Designing an antibody Fv against ribosomal protein eL18

Our target is eL18, a protein of the large ribosomal subunit from the archaeon Methanosphaerula palustris. The site spans several helices, a short strand and nearby loops, mixing hydrophobic side chains with charged ones.

Here is the target sequence: MTGRVKKTNPRLTSLITTLKDASRTGEVKIWRDIANRLEASTSAHAEVNISKINRYAAEGETILVPGKVLGSGMLNQSVRVAALNFSESAVSKIAKAQGTCMTIEELLANNPKGSRVRILR

And here is the starting Fv: VH: QVQLVQSGAEVKKPGASVKVSCKASGYTFTNHFMHWVRQAPGQGLEWMGYIIPFFGLTKYAQNFQDRVTMTRDTSISTAYMELSRLRSDDTAVYYCARREPGPGYIAGFGYWGQGTTVTVSS VL: DIVMSQSPSSLSASVGDRVTITCKSSQSLSGGNFGKNYLAWYQQKPGKSPKLLIYWADKRASGVPDRFSGSGSGTDFTLTISSLQPEDFATYYCQQGFFESTFGQGTKLEIK

Predicted starting complex, target first:
Amino acid sequence: MTGRVKKTNPRLTSLITTLKDASRTGEVKIWRDIANRLEASTSAHAEVNISKINRYAAEGETILVPGKVLGSGMLNQSVRVAALNFSESAVSKIAKAQGTCMTIEELLANNPKGSRVRILR
Amino acid sequence: QVQLVQSGAEVKKPGASVKVSCKASGYTFTNHFMHWVRQAPGQGLEWMGYIIPFFGLTKYAQNFQDRVTMTRDTSISTAYMELSRLRSDDTAVYYCARREPGPGYIAGFGYWGQGTTVTVSS
Amino acid sequence: DIVMSQSPSSLSASVGDRVTITCKSSQSLSGGNFGKNYLAWYQQKPGKSPKLLIYWADKRASGVPDRFSGSGSGTDFTLTISSLQPEDFATYYCQQGFFESTFGQGTKLEIK
């Protein structure tokens, strides 16, 4: 719980609030976990490269990065990835591998129970 | 193919309540937020709030917090908006709306109901 | 709450004109360095539901003619119609697209 920073970014504030509400109402712990990670300072947010996604991806799972996906490395499989942000090169590589990029907001709306979601940091 | 069909026009007296329905088809109802937006005659669009149908979780705009209740019945894919203690300035067209799917889901509202006219007059 | 301000309130133009409508938010709508700007534009004709034109500030919604374009970032955004057509007579709204959304007050476009 150290280093909780009041967010001035309205996107981030709205997302954190909604995730906490969803976690409480739906008893879905993953949304509280993600909300807490996003409340940390920006420097503590995840930064995950394509190579790490490629190494840990599993069929039928959605990779959730509580932060940014960066474009370093190679991707040789179709992946479904949710994150706060993606670099342009990361989006391009995921699309080229027939994968899907989504925001954390999109994941919450389309998978509210958090089924088959793997957090990668 | 996504379709949002709203209940018919209503005429109400001040102090009454109105409940507008929005029946969704062409998609999995519980996979998307449902928003409510109103528009007074000759005025702009005013966001009222949303419901997350899977949870029944709601968020209301501050101006409506004390008077609006949003609910849903997932068995018939229907969302409801109830506004209580009606005043003449609640006369408006009330819309349900859903965001367009695609990359970055929090894009704009791509799907709208046809609107429900609510008239509040003494 | 984030306030969305549109300019002008109304304007008249001729078929074929280039039209520019602006929208200013009280807070940044940016999603980060590589993020998107969470700003949408709508067209509404009398008696009809609004129609989504632009999302993420600069992406055209499905079926929207390419004469409509959006630009801007942060707090300042623009909708441009490059060659006005008779069917473009309408009111235009901007919207901040976060979960807790708000709309601009609208810009009425009249065709001379």
């Amino acid at each position: 719980m150290t280093g909780r920073v009041k967010k001035t970014n309205p996107r981030l504030t709205s997302l954190i609030t909604t995730l906490k509400d969803a976690s409480r109402t739906g008893e879905v712990k993953i949304w509280r976990d993600i909300a807490n990670r996003l409340e940390a300072s920006t420097s503590a947010h995840a930064e995950v490269n394509i190579s790490k996604i490629n190494r840990y991806a599993a069929e039928g799972e959605t990779i959730l990065v509580p932060g940014k996906v960066l474009g370093s490395g190679m991707l040789n499989q179709s992946v479904r990835v949710a994150a706060l942000n993606f670099s342009e090169s990361a989006v391009s590589k995921i699309a080229k591998a027939q994968g899907t990029c989504m925001t954390i907001e999109e994941l919450l709306a389309n998978n509210p129970k958090g089924s088959r979601v793997r957090i990668l940091r | 193919q996504v379709q949002l069909v709203q209940s018919g026009a209503e005429v109400k007296k001040p102090g009454a309540s109105v409940k507008v329905s929005c029946k969704a088809s062409g998609y999995t109802f519980t996979n998307h937020f449902m928003h409510w937006v109103r528009q007074a005659p000759g005025q702009g669009l005013e966001w009222m709030g949303y419901i997350i149908p899977f949870f029944g979780l709601t968020k209301y705009a501050q101006n409506f917090q004390d008077r609006v209740t949003m609910t849903r019945d997932t068995s018939i894919s229907t969302a409801y908006m109830e506004l209580s203690r009606l005043r003449s300035d609640d006369t408006a067209v009330y819309y349900c709306a859903r965001r367009e799917p695609g990359p970055g889901y929090i894009a704009g509202f791509g799907y709208w109901g046809q609107g429900t006219t609510v008239t509040v007059s003494s | 709450d984030i306030v969305m301000s549109q300019s002008p309130s109304s304007l008249s133009a001729s078929v074929g004109d280039r039209v520019t409508i602006t929208c200013k938010s009280s807070q940044s709508l940016s999603g980060g360095n590589f993020g998107k700007n969470y700003l949408a534009w709508y067209q509404q004709k009398p008696g009809k539901s609004p129609k989504l034109l632009i999302y993420w500030a600069d992406k055209r919604a499905s079926g929207v003619p390419d004469r409509f374009s959006g630009s801007g970032s942060g707090t300042d955004f623009t909708l441009t119609i490059s060659s006005l057509q008779p069917e473009d007579f309408a009111t235009y709204y901007c919207q901040q697209g976060f979960f807790e959304s708000t709309f601009g007050q609208g810009t009425k476009l009249e065709i001379k």

Every structure and binding outcome here comes from prediction, and none has been measured. Binder residues carry H: for the heavy chain or L: for the light chain, while target residues have no prefix. Numbering runs sequentially along each chain.

We begin with L:L29Y and L:F34L, both in CDR-L1, and the model reports improved binding. L:L29 has no stable partner, whereas the tyrosine lies against P10 and R11. At L:34, leucine keeps F86 but trades K68 and S87 for C101 and M102. The pose shifts as well, and this comparison cannot divide the credit. Both mutations go into the current lead, our best design so far.

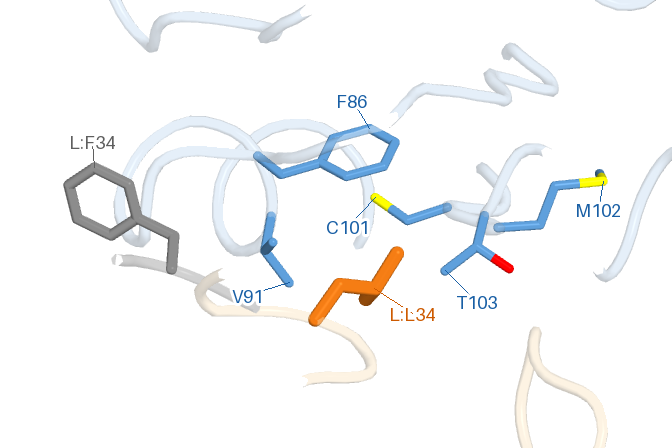
L:F34L near F86, V91, C101 and M102, with the old side chain in gray laid onto the new pose, the new one in orange and target residues in blue. Dashes in these pictures mark polar contacts in a single prediction; a bond that most other predictions lack is treated as absent in the text.

As a result of the next mutation, L:Y29L alone, a great deal of predicted affinity is lost. The contacts of L:29 with P10 and R11 disappear, and the pose shifts. We can infer that the tyrosine matters, probably because a flat ring covers proline and arginine better than a shorter, branched leucine does. We keep the current lead.

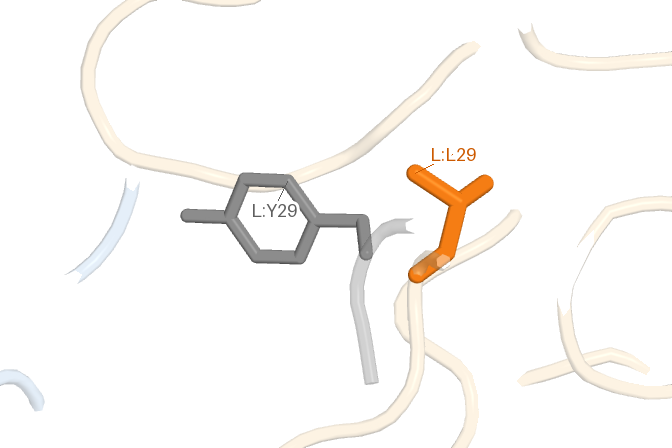
L:Y29L, with the old binder laid onto the new pose and no target residue close enough to draw.

If L:G31E and L:K36R were made, binding would probably be about the same. L:31 gives up a backbone hydrogen bond to R11 and only grazes N9. Meanwhile, the arginine reaches R11 and T103, where the lysine has no regular contact. Gain and loss may cancel, and this mutant is set aside.

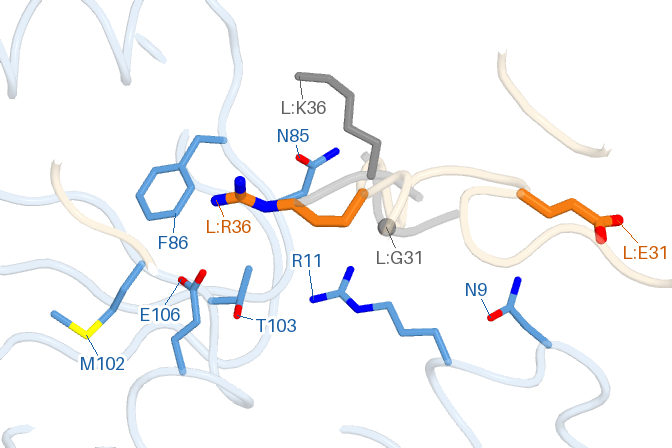
L:G31E and L:K36R, with target residues including N9, R11, T103 and E106.

With H:F55K and L:K36R in place, predicted binding rises slightly. In CDR-H2, the lysine retains T25 and G26 but loses the phenylalanine's contacts with A22, V28 and P112. This time L:R36 rests against T103 and forms a salt bridge with E106. That charge pairing may outweigh the lost packing, although neither mutation is tested alone. Both join the current lead.

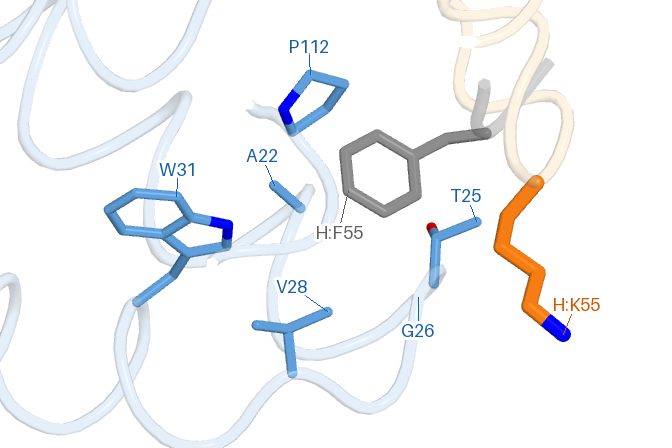
H:F55K beside A22, T25, G26, V28 and P112.

Pairing L:Y29L with L:G31F is predicted to weaken binding sharply. The phenylalanine settles against R11, which the glycine only brushes, but L:29 lets go of that same arginine. Apparently a ring at L:31 cannot stand in for the tyrosine, and the current lead stays.

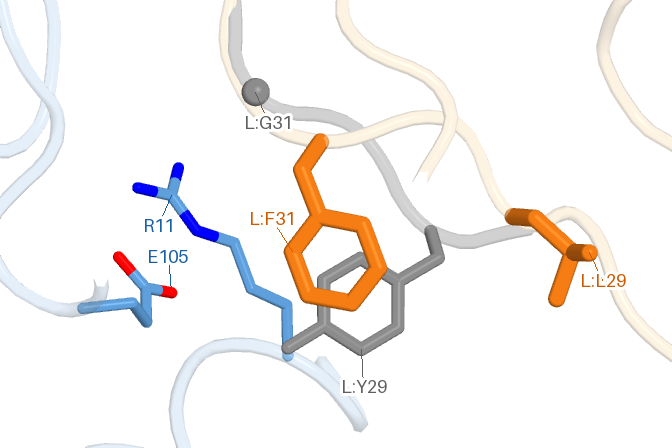
L:Y29L and L:G31F with R11 and E105.

For H:N31D with L:Y29L, the model reports severely impaired binding. In CDR-H1, the aspartate turns a glancing contact into a salt bridge with K113, while the leucine at L:29 scarcely reaches R11. The new charge pair looks reasonable, but seems unable to make up for the missing tyrosine. Neither mutation is kept.

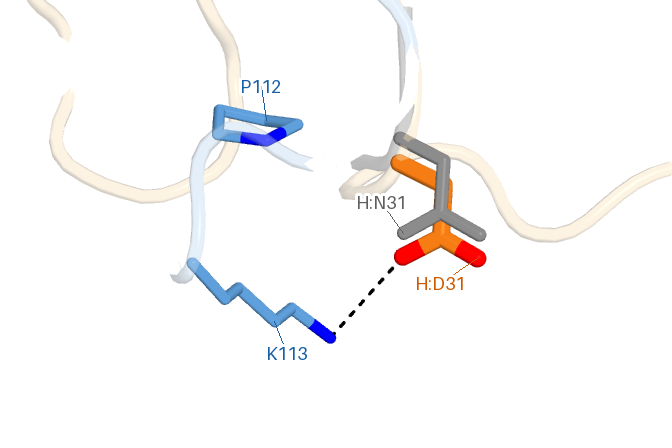
H:N31D beside P112 and K113.

As a result of H:F33E and L:W56R, much of the predicted affinity is lost. H:F33 sits against A109, which the glutamate hardly touches, and L:56 loses its faint contact with E106. Putting a charge beside a nonpolar alanine is a plausible cause, though the arginine may contribute. We stay with the current lead.

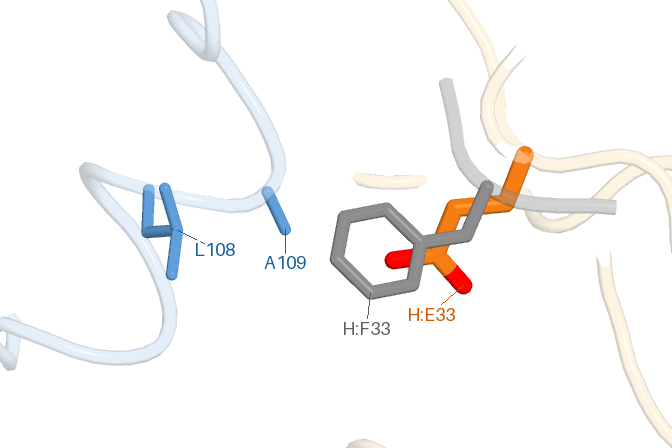
H:F33E beside L108 and A109.

If we made L:N33K and L:F98Y, binding would be expected to change little. The lysine exchanges the asparagine's hydrogen bonds with N85 and the F86 backbone for a salt bridge with E88, perhaps an even trade. In CDR-L3, either ring at L:98 lies across E105, E106 and A109, so the added hydroxyl seems tolerated. The current lead is unchanged.

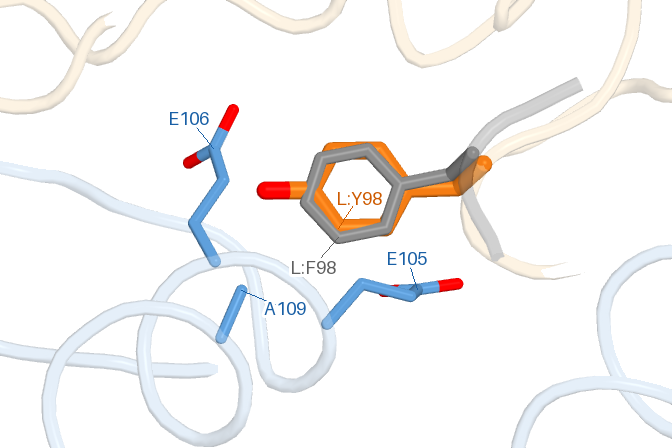
L:F98Y with E105, E106 and A109.

With H:H32Y and H:G104I in place, predicted binding falls. Neither larger side chain finds a firm seat: H:32 still skims A109 and N110, and H:104 stays at the margin near T100. Elsewhere, L:R36 loses T103. CDR-H3 may need the flexibility of glycine, but the contacts give no clear explanation. We drop this mutant.

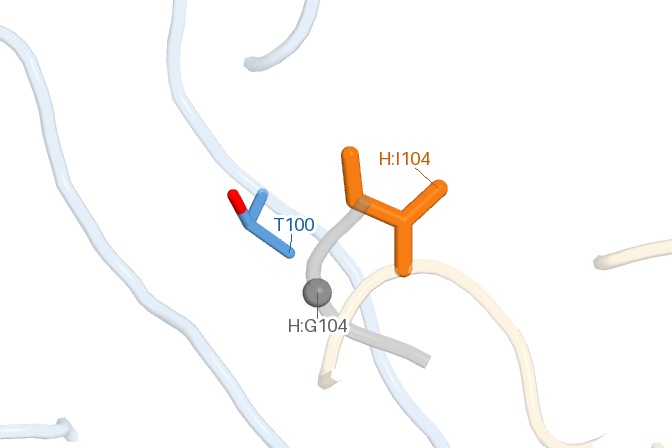
H:G104I near T100.

The combination of H:H32L, H:L57T and L:G31E is predicted to strengthen binding. Threonine at H:57 gives up A22, keeps D21 and T25, and adds a hydrogen bond to T25, which leucine's side chain cannot make. H:32 remains marginal, and L:31 loses its light touch on R11 and L84. A better match to the polar helix surface is a possible reason, but the mutations are not separated. All three enter the current lead.

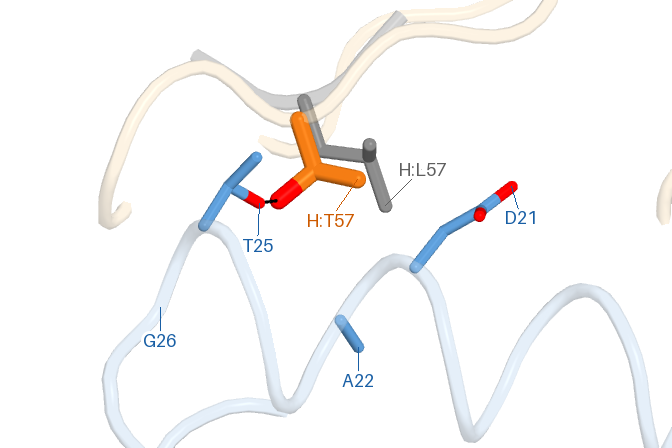
H:L57T beside D21, A22, T25 and G26.

For H:Y105S, the model reports essentially unaltered binding. The tyrosine's backbone hydrogen bond to N110 gives way to a hydrogen bond from serine to E106. This suggests that the large ring contributes little at this CDR-H3 position. With no clear gain, we retain the tyrosine.

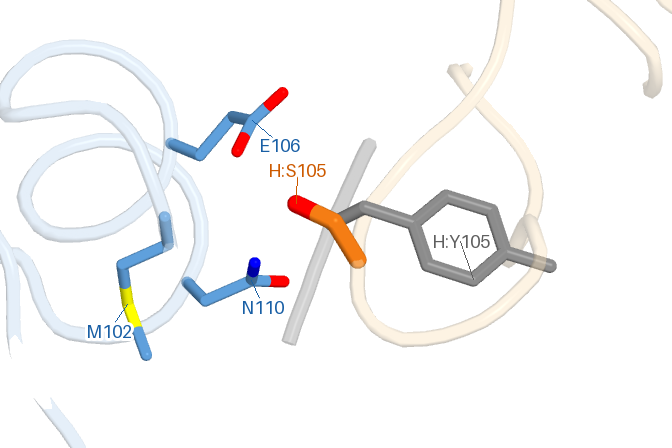
H:Y105S with M102, E106 and N110.

As a result of H:T57S, L:S30N and L:Y38N, predicted affinity is lost. Serine at H:57 bonds to the D21 backbone but lacks the threonine's packing and its bond to T25. L:30 stays off the target, and the shorter asparagine at L:38 loses the hydrogen bond to T103. Either loss could be responsible, and the mutant goes no further.

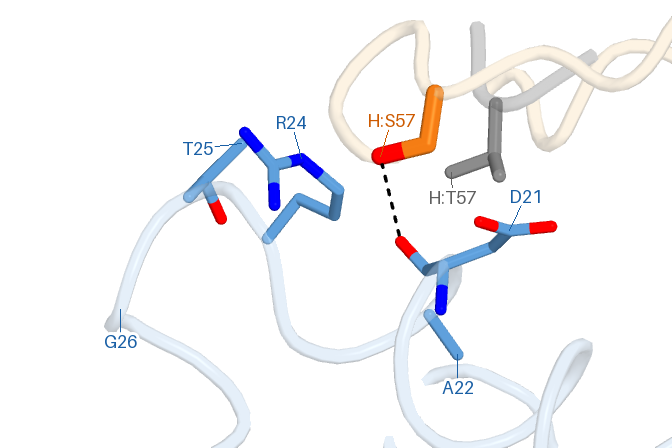
H:T57S among D21, A22, R24, T25 and G26.

If L:S30W were made, we would expect slightly improved binding. Neither serine nor tryptophan holds a lasting contact with the target, so direct contacts do not explain this. Nearby, L:N33 picks up E88 while L:Y29 loses a hydrogen bond to S14, which may reflect a small adjustment of the loop. The tryptophan joins the current lead.

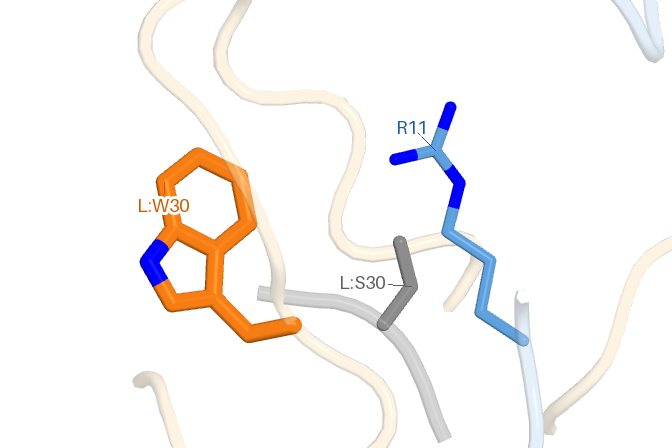
L:S30W with R11.

With H:L32S and H:T57L in place, modelled binding falls. In the current lead, H:L32 now leans on N110, whereas serine merely grazes A109. Leucine at H:57 regains A22 but forfeits the hydrogen bond to T25. This fits a preference for threonine there, although the lost packing at H:32 could matter as much. We keep neither mutation.

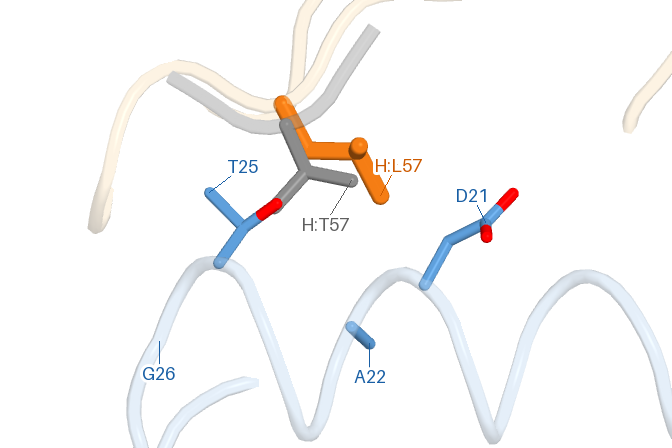
H:T57L beside D21, A22, T25 and G26.

Introducing H:Y105G, L:Y29L and L:Y38N is predicted to weaken binding greatly. L:29 leaves P10 and R11, L:38 loses its hydrogen bonds to T103 and E106, and H:105 makes only faint contacts before and after. The binder adopts a different pose, so individual effects are hard to assign, but removing both light-chain tyrosines plausibly unseats CDR-L1. The current lead stands.

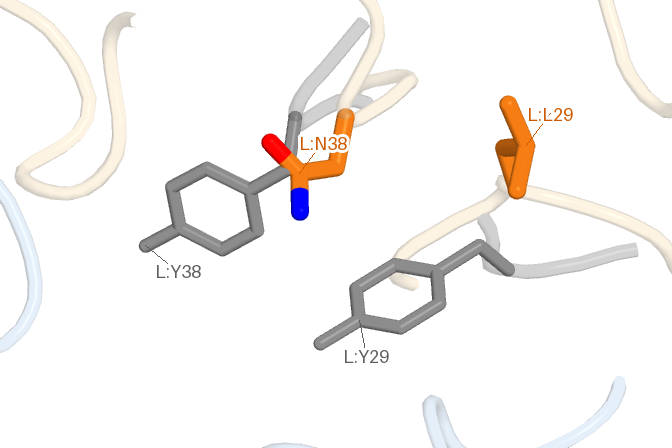
L:Y29L and L:Y38N, with the old binder laid onto the new pose and no target residue near enough to draw.

The best design overall is therefore the one completed by L:S30W, which also carries H:H32L, H:F55K, H:L57T, L:L29Y, L:G31E, L:F34L and L:K36R. It is predicted to bind far better than the start, and its interface is modelled with confidence.

Here is its sequence: VH: QVQLVQSGAEVKKPGASVKVSCKASGYTFTNLFMHWVRQAPGQGLEWMGYIIPFKGTTKYAQNFQDRVTMTRDTSISTAYMELSRLRSDDTAVYYCARREPGPGYIAGFGYWGQGTTVTVSS VL: DIVMSQSPSSLSASVGDRVTITCKSSQSYWEGNLGRNYLAWYQQKPGKSPKLLIYWADKRASGVPDRFSGSGSGTDFTLTISSLQPEDFATYYCQQGFFESTFGQGTKLEIK

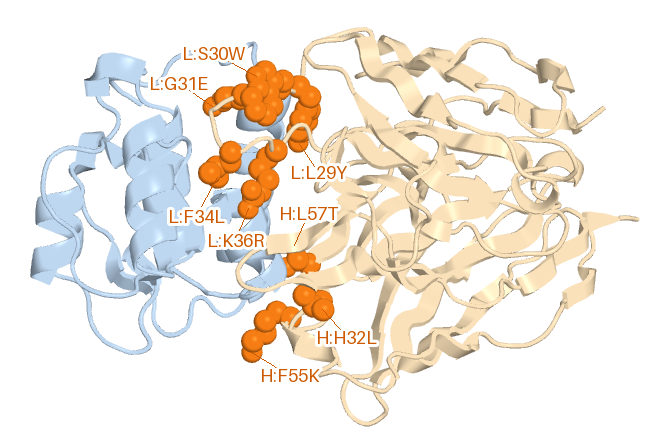
The final complex, with the target in pale blue, the binder in pale orange and side chains that differ from the start as orange spheres.

So what does this target want from a binder? Most clearly, the predictions favor tyrosine at L:29, against P10 and R11. The favored design also has leucine at L:34 on the hydrophobic patch of F86, V91, C101 and M102, with arginine at L:36 and tyrosine at L:38 reaching T103 and E106. In CDR-L3, L:F98 covers E105, E106 and A109, while L:F99, never varied, meets L15, T18 and L108.

On the heavy chain, the predictions lean toward threonine at H:57 to bond with T25, phenylalanine at H:33 against T18 and A109, and leucine at H:32 beside N110. Like the choices at L:34, L:36 and L:38, these rest on combined mutations and are less certain. The unvaried H:I52, H:F54 and H:I106 add packing along the stretch from E106 to K113.

There appears to be room for serine at H:105 or tyrosine at L:98, and tryptophan at L:30 offers a slight predicted gain. The predictions argue against leucine at L:29 above all and, more tentatively, against a negative charge at H:33, a short side chain at L:38, and enlarging H:32 and H:104 together.